# Fitting an antibody to a HicB-like antitoxin

How can a binder cover an oily surface with acidic side chains along its border? That was the problem posed by this bacterial HicB-like antitoxin, where a helix carrying both kinds of residue lay beside a strand with exposed backbone. Nothing here was measured: the structures and all effects on binding came from computer prediction.

Target: MSPKTLRLGYVSLPFDKIMNMIYWKSDKFWLGRFIEHPDIMTQGETIEELEKNLKDAFEVFLIYSITTR

Starting antibody Fv: VH: EVQLEESGPELVRPGTSVKISCKASGYVFSVSIMGWVKQRPGHGFEWIGDIYIYTGRTTNNEKFRGKAILTADTSSSTAYMQLSSLTSEDSAVYFCARLEFSTHILAYWGQGTSVTVSS VL: DIVLTQAAFSNPVTLGASASISCRSSKSLTSPLGKKLFYWYLQKPGQSPQLLIYQASKRFSGAPDRFSGSGSGTDFTLRISRVEAEDVGVYYCAQLGRLSLTFGGGTKLEIK

Modelled complex:
């Protein structure tokens, strides 16, 4: 019942890019978003799944251009 | 387990509007993308558009611009599609479907909502 | 606009035999990371579509391992080994573009 504990991590992306994420446990899911792209947020059942889902979300948003100007 | 429950069948008159709901469970709705797809007998599937719940931004098929409006209510974990100025061409089954980031595609589908437009 | 072309019917198959369903796209599309943006769905009678194959060849969770996808460029194939009665339905290919998701017209699988 403490408030969510924000954690810092990173996600390795293709082309030797690294992006920083903040993430926290919410209910039974991990939530996280990129610091450099705060519009890109998703979930995972584990931290490893969250990291993978953030990579995949980054590519989806590149394909769709959903989050950008 | 991901579940999408759509609202029941609609029988409506031409020129009116209808709003279809899609209630989601089993995942974090607020950080997901919901797509909408139209199926008519003999016409296959047509993608209508997507909404990214977190930002509220939408991407729409040009054919459905002005026809379909996509919205969401995070407090009820429900996505909506409103169809306006209904004609017989809008008679179809409408699916909501959650995009799965790992596949890049609509992976989990609702049961479909039948809309019938008749005079 | 992208057009996906499928035959409306497969040749009827005997239970236990293999079936193949073809789809041709008018344009080859890949993601920025080289992933093939091509997919297969099955819609069983009276049901919603279910994703079987994503990124041309990867099986989605719950898809039986007798389903396999192959192809590149504009020509793609779904193969079903040891066809079972539960495989009856309409198979749709789909392709993802920047501002579009396009479906093929569907190929009906029939058991003789």
């Amino acid at each position: 019942m403490s408030p969510k504990t924000l954690r810092l991590g990173y996600v390795s992306l293709p082309f030797d890019k690294i992006m920083n994420m903040i993430y926290w446990k919410s209910d039974k899911f991990w939530l996280g978003r990129f610091i450099e792209h705060p519009d890109i947020m998703t979930q995972g059942e584990t931290i490893e799944e969250l990291e993978k889902n953030l990579k995949d979300a980054f590519e989806v948003f590149l394909i769709y251009s959903i989050t950008t100007r | 387990e991901v579940q999408l429950e759509e609202s029941g069948p609609e029988l409506v008159r031409p020129g009116t509007s209808v709003k279809i709901s899609c209630k989601a469970s089993g995942y974090v709705f607020s950080v997901s993308i919901m797509g909408w797809v139209k199926q008519r007998p003999g016409h296959g599937f047509e993608w209508i558009g997507d909404i990214y719940i977190y930002t509220g931004r939408t991407t729409n098929n040009e054919k459905f611009r002005g026809k379909a409006i996509l919205t969401a209510d995070t407090s009820s974990s429900t996505a909506y599609m409103q169809l306006s100025s209904l004609t017989s061409e809008d008679s179809a089954v409408y699916f909501c479907a959650r995009l799965e980031f790992s596949t890049h595609i609509l992976a989990y589908w609702g049961q479909g909502t039948s809309v019938t437009v008749s005079s | 606009d992208i057009v996906l072309t499928q035959a409306a019917f497969s040749n009827p198959v005997t239970l236990g035999a293999s079936a193949s369903i073809s789809c041709r796209s008018s344009k080859s599309l890949t993601s920025p990371l080289g992933k093939k943006l091509f997919y297969w769905y099955l819609q069983k009678p009276g049901q919603s579509p279910q994703l079987l194959i994503y990124q041309a060849s990867k099986r989605f969770s719950g898809a039986p391992d007798r389903f396999s996808g192959s192809g590149s460029g504009t020509d793609f194939t779904l193969r079903i080994s040891r066809v079972e009665a539960e495989d009856v339905g309409v198979y749709y290919c789909a392709q993802l573009g920047r501002l579009s998701l396009t479906f093929g017209g569907g190929t009906k699988l029939e058991i003789k």

Numbering runs sequentially along each chain. Antibody residues are labelled heavy or light, and all others are the target's. Each design was built on and compared with the best so far, called the reference.

## The helix face and its surroundings

We begin with heavy H104F and light S31L. The histidine, in CDR-H3, had lain against D56, V60 and I63, and both original residues had hydrogen-bonded to E59. This design was expected to be a much weaker binder, and it had no reliable pose. Neither replacement could donate a side-chain hydrogen bond, which may have left E59 short of partners.

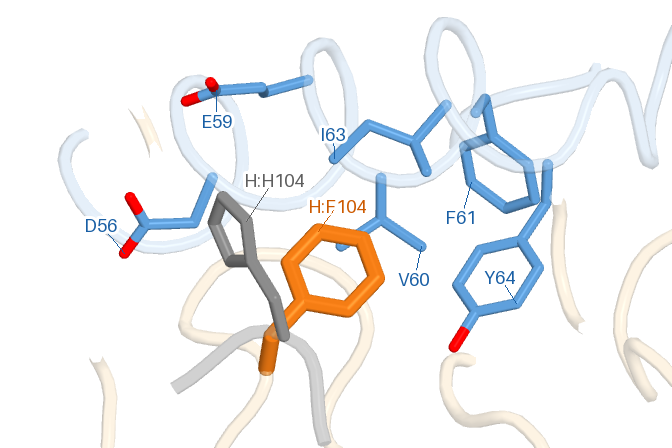
Heavy H104F overlaid on the earlier pose near target E59, V60 and I63, with the old side chain gray, the new orange and the target blue. Only one of the repeated predictions is pictured each time, with dashes for its possible hydrogen bonds; a bond that most other predictions lack is treated as absent in the text.

Next came heavy D50I and heavy R98L, at residues that had grazed Y64 and Q43, respectively. Predicted binding was essentially unchanged. The isoleucine settled against Y64, but the pose shifted and heavy V28 lost its hold on the strands, so gains and losses may have cancelled.

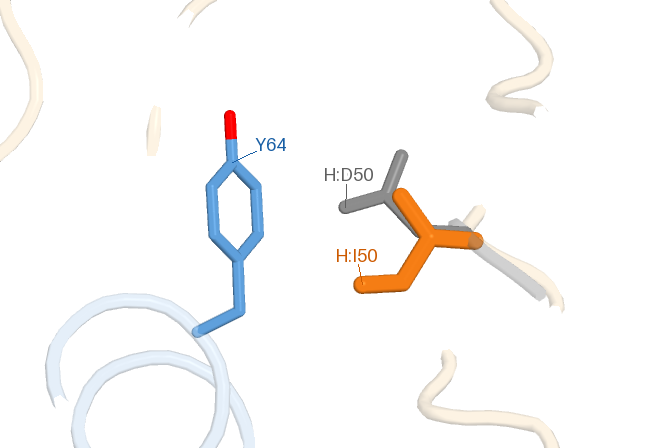
Heavy D50I beside target Y64, with the old binder overlaid on the new pose.

In CDR-L1, light P32G and light K35G removed a proline resting on I63 and a lysine forming salt bridges with D56 and E59. The pair was predicted to weaken binding. Only a faint touch on F15 remained from either position. Lost charge pairing and a floppier loop were both plausible causes.

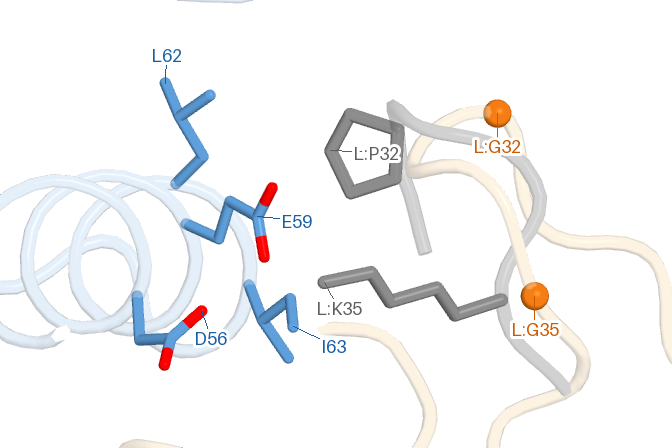
Light K35G and P32G near target D56, E59 and I63.

Another design combined heavy F101Y, light P32V and light G97S. The phenylalanine had filled a pocket lined by T42, D56, A57, V60 and F61, while the proline packed against I63 and the glycine skimmed it. Binding was expected to stay about level. Tyrosine kept all the pocket contacts except F61, suggesting room for a similar ring.

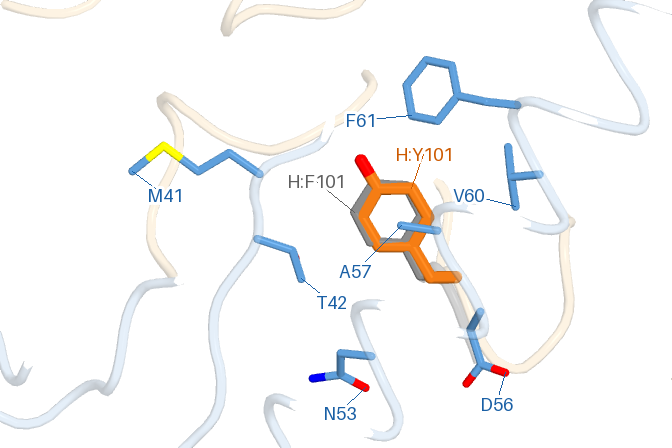
Heavy F101Y among target T42, D56, A57, V60 and F61.

Heavy R98T and heavy S102L altered two CDR-H3 residues with only marginal contacts, the first to Q43 and the second to K52 and D56. They were predicted to weaken binding sharply, and no dependable pose emerged. Such faint contacts hardly explained this, though the loop's shape may have suffered.

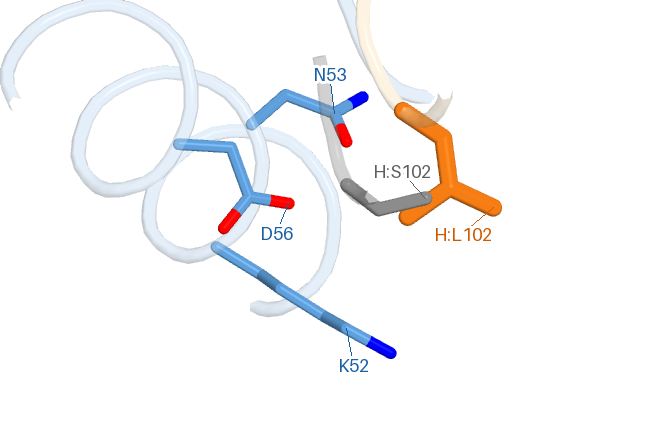
Heavy S102L near target K52, N53 and D56.

## The far end of the helix

Heavy R57K changed a CDR-H2 arginine that had leaned on I66 and hydrogen-bonded to its backbone. The mutation made little difference to predicted binding. Lysine merely brushed R69, so the arginine's contacts were apparently dispensable.

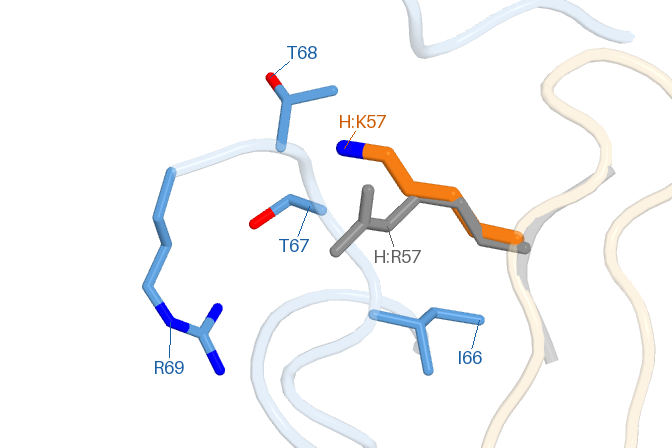
Heavy R57K near target I66 and R69.

Light L96K put a charge in CDR-L3 where leucine had packed against I63 and Y64. The result was expected to be a stronger binder and became the reference. The lysine itself made no lasting contact. However, Y64 gained packing from heavy H104 and a hydrogen bond from light S31, while heavy Y54 bonded to the P38 backbone. Some other contacts disappeared, but removing the leucine may have let the interface settle more favorably.

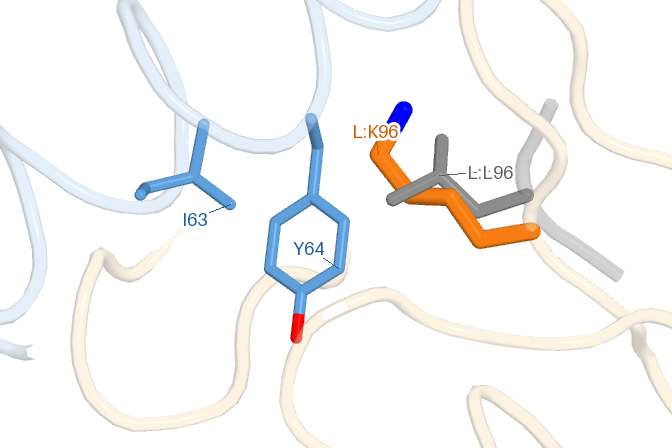
Light L96K beside target I63 and Y64.

## The strand and the adjoining pocket

Heavy Y27F, Y52G and F101D were then made together. The first position had lightly touched F29 and Q43, the second had met F61 and the M41 backbone, and the third had filled the pocket. A far weaker binder was predicted. The pose moved, the glycine made no steady contact, and the aspartate bonded to T42 but abandoned V60 and F61. Losing two rings while placing an acid beside D56 probably hurt, although the effects could not be separated.

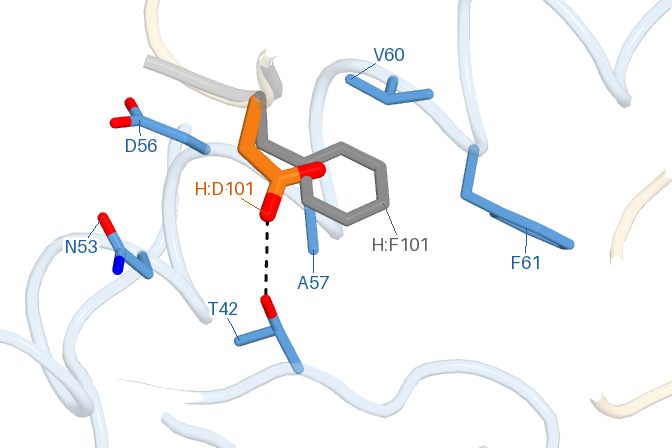
Heavy F101D among target T42, D56, V60 and F61.

Heavy V31Y enlarged a CDR-H1 valine lying on M41, T42 and Q43, while light L37K replaced a leucine against Y64. Together they were predicted to weaken binding greatly. Tyrosine reached the target's L31 and lysine still touched Y64, but heavy Y54 and heavy T55 lost contacts with P38 and D39. Either the extra bulk or the new charge might have unsettled the fit.

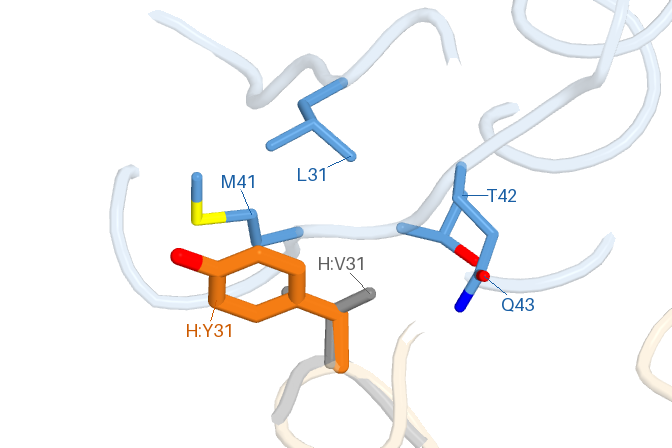
Heavy V31Y against target L31, M41, T42 and Q43.

Heavy V31S shrank that same valine, accompanied by heavy R98L at the edge of Q43. This design was also expected to be much weaker as a binder, even though serine hydrogen-bonded to Q43. Heavy R98L had been tolerated in another setting, so suspicion fell on losing the valine's compact, nonpolar shape, without proof.

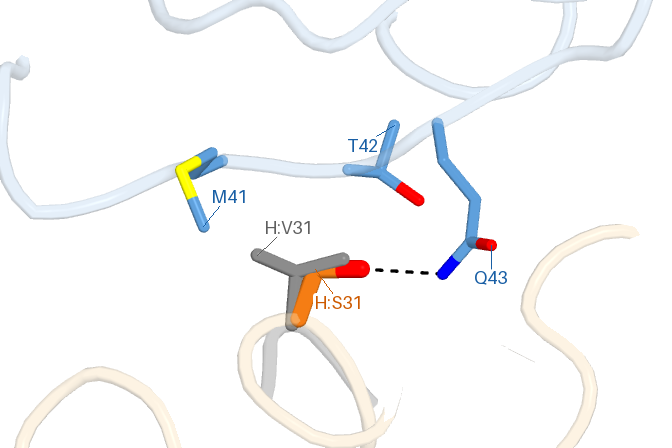
Heavy V31S against target M41, T42 and Q43.

## The rim and the pocket

Light P32F and light R98I replaced a proline now touching I63, Y64 and T67, and an arginine resting on T68. Binding was predicted to weaken. Phenylalanine packed on F15, L62 and I63, and isoleucine on T67. Y64 gained a bond from light K96 but lost contacts with heavy H104 and light S31, perhaps a poor exchange.

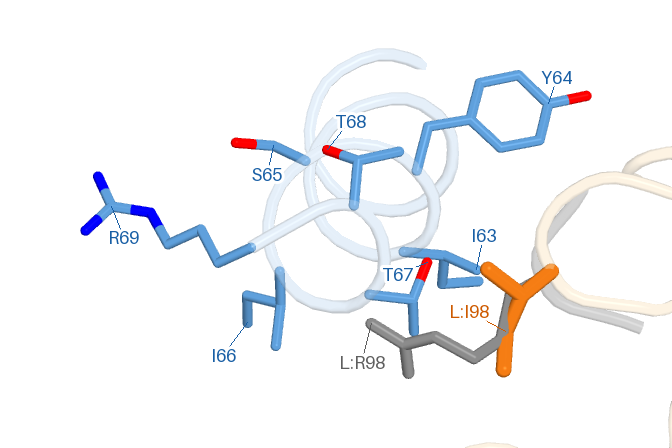
Light R98I near target T67, T68 and R69.

Heavy G56D, light K58N and light L99G all lay on the outskirts, where only the leucine had even grazed the target, at T68. The trio was predicted to strengthen binding and was carried into the new reference. None of the new residues made steady contact, and light S31 lost its hydrogen bond to Y64, so the contacts left this gain unexplained.

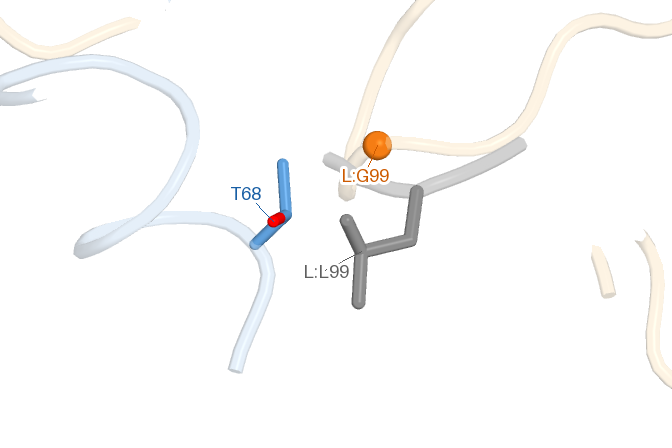
Light L99G near target T68.

Heavy T55K and light S31T changed residues packed against D39 and Y64, respectively. We would expect a weaker binder from this design's prediction. Lysine formed no salt bridge with D39. Threonine did bond to Y64, but heavy Y54 lost its bond to P38 and light P32 left I63, suggesting that neighbors paid for the larger side chains.

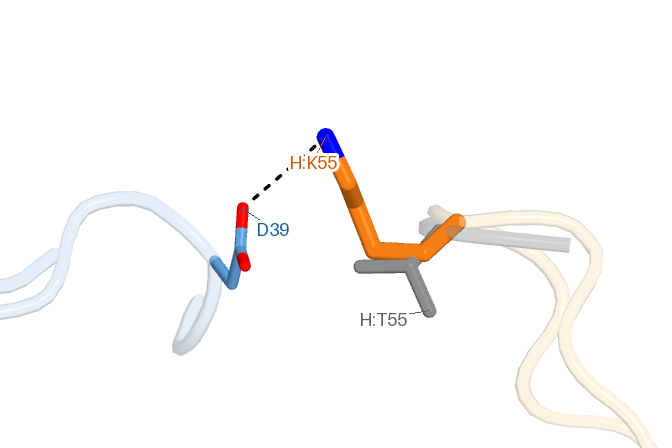
Heavy T55K beside target D39.

Heavy F101R, alone, replaced the ring that sat against T42, D56, A57, V60 and F61. It was predicted to weaken binding severely, leaving no credible pose. Despite the nearby acid, this pocket seemed to need a largely nonpolar occupant, consistent with the tyrosine and aspartate designs.

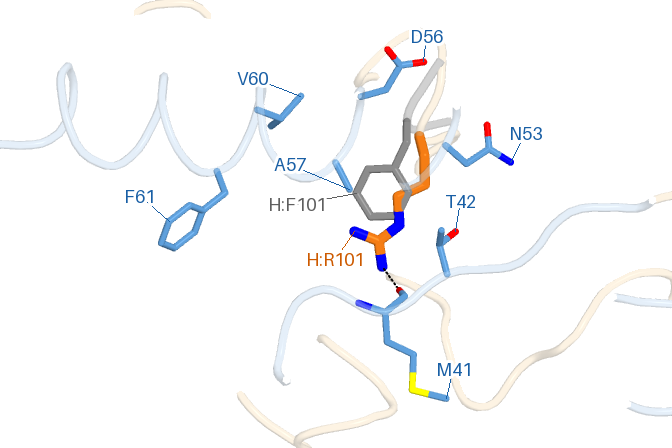
Heavy F101R near target D56, A57, V60 and F61.

Heavy I53P and light S100T changed CDR-H2 and CDR-L3 residues that had no steady target contact. This design was expected to be a stronger binder and became the reference. Threonine just reached T68 and proline stayed clear, so any benefit may have come through loop shape.

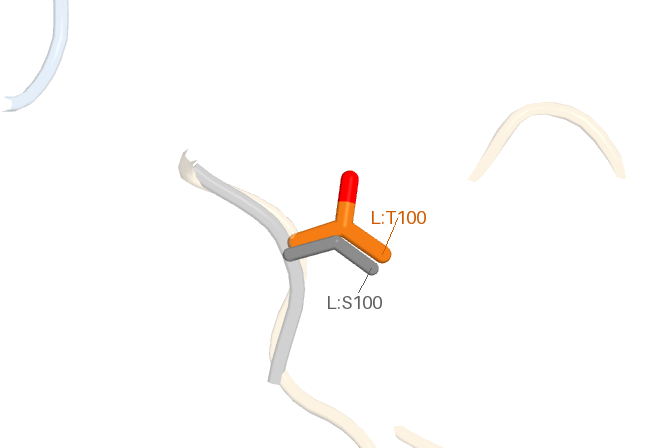
Light S100T, with no target residue close enough to draw.

## What this target wants

The best design carried heavy I53P and G56D with light K58N, L96K, L99G and S100T. It had a confidently modelled interface and was expected to be a far stronger binder than the start.

Final Fv: VH: EVQLEESGPELVRPGTSVKISCKASGYVFSVSIMGWVKQRPGHGFEWIGDIYPYTDRTTNNEKFRGKAILTADTSSSTAYMQLSSLTSEDSAVYFCARLEFSTHILAYWGQGTSVTVSS VL: DIVLTQAAFSNPVTLGASASISCRSSKSLTSPLGKKLFYWYLQKPGQSPQLLIYQASNRFSGAPDRFSGSGSGTDFTLRISRVEAEDVGVYYCAQKGRGTLTFGGGTKLEIK

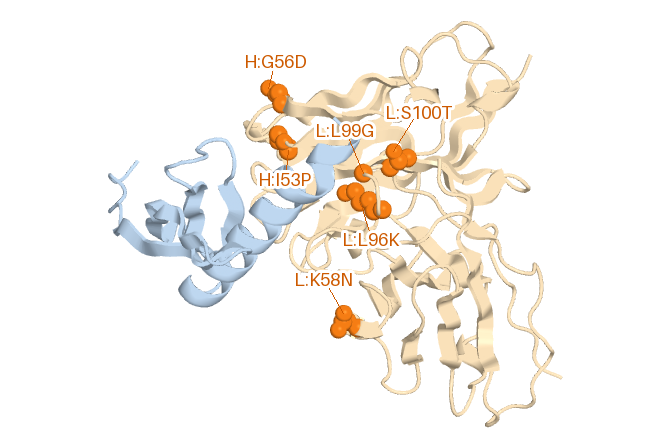
The final complex, with the target pale blue, the binder pale orange and the changed side chains as orange spheres.

The predictions favored an aromatic ring at heavy F101, against V60 and F61, and polar partners for E59 at heavy H104 and light K35. Along the strands and adjoining loop, they favored compact nonpolar residues at heavy V28 and V31, with heavy Y52 and Y54 bonding to the target backbone. Light P32, L33 and L37 supplied nonpolar cover for I63 and Y64. Much of this rested on combined mutations.

The predictions argued against charging the pocket, stripping E59 of partners or loosening CDR-L1. The gains came from positions that ended up with little or no direct contact, while the core side chains stayed in place.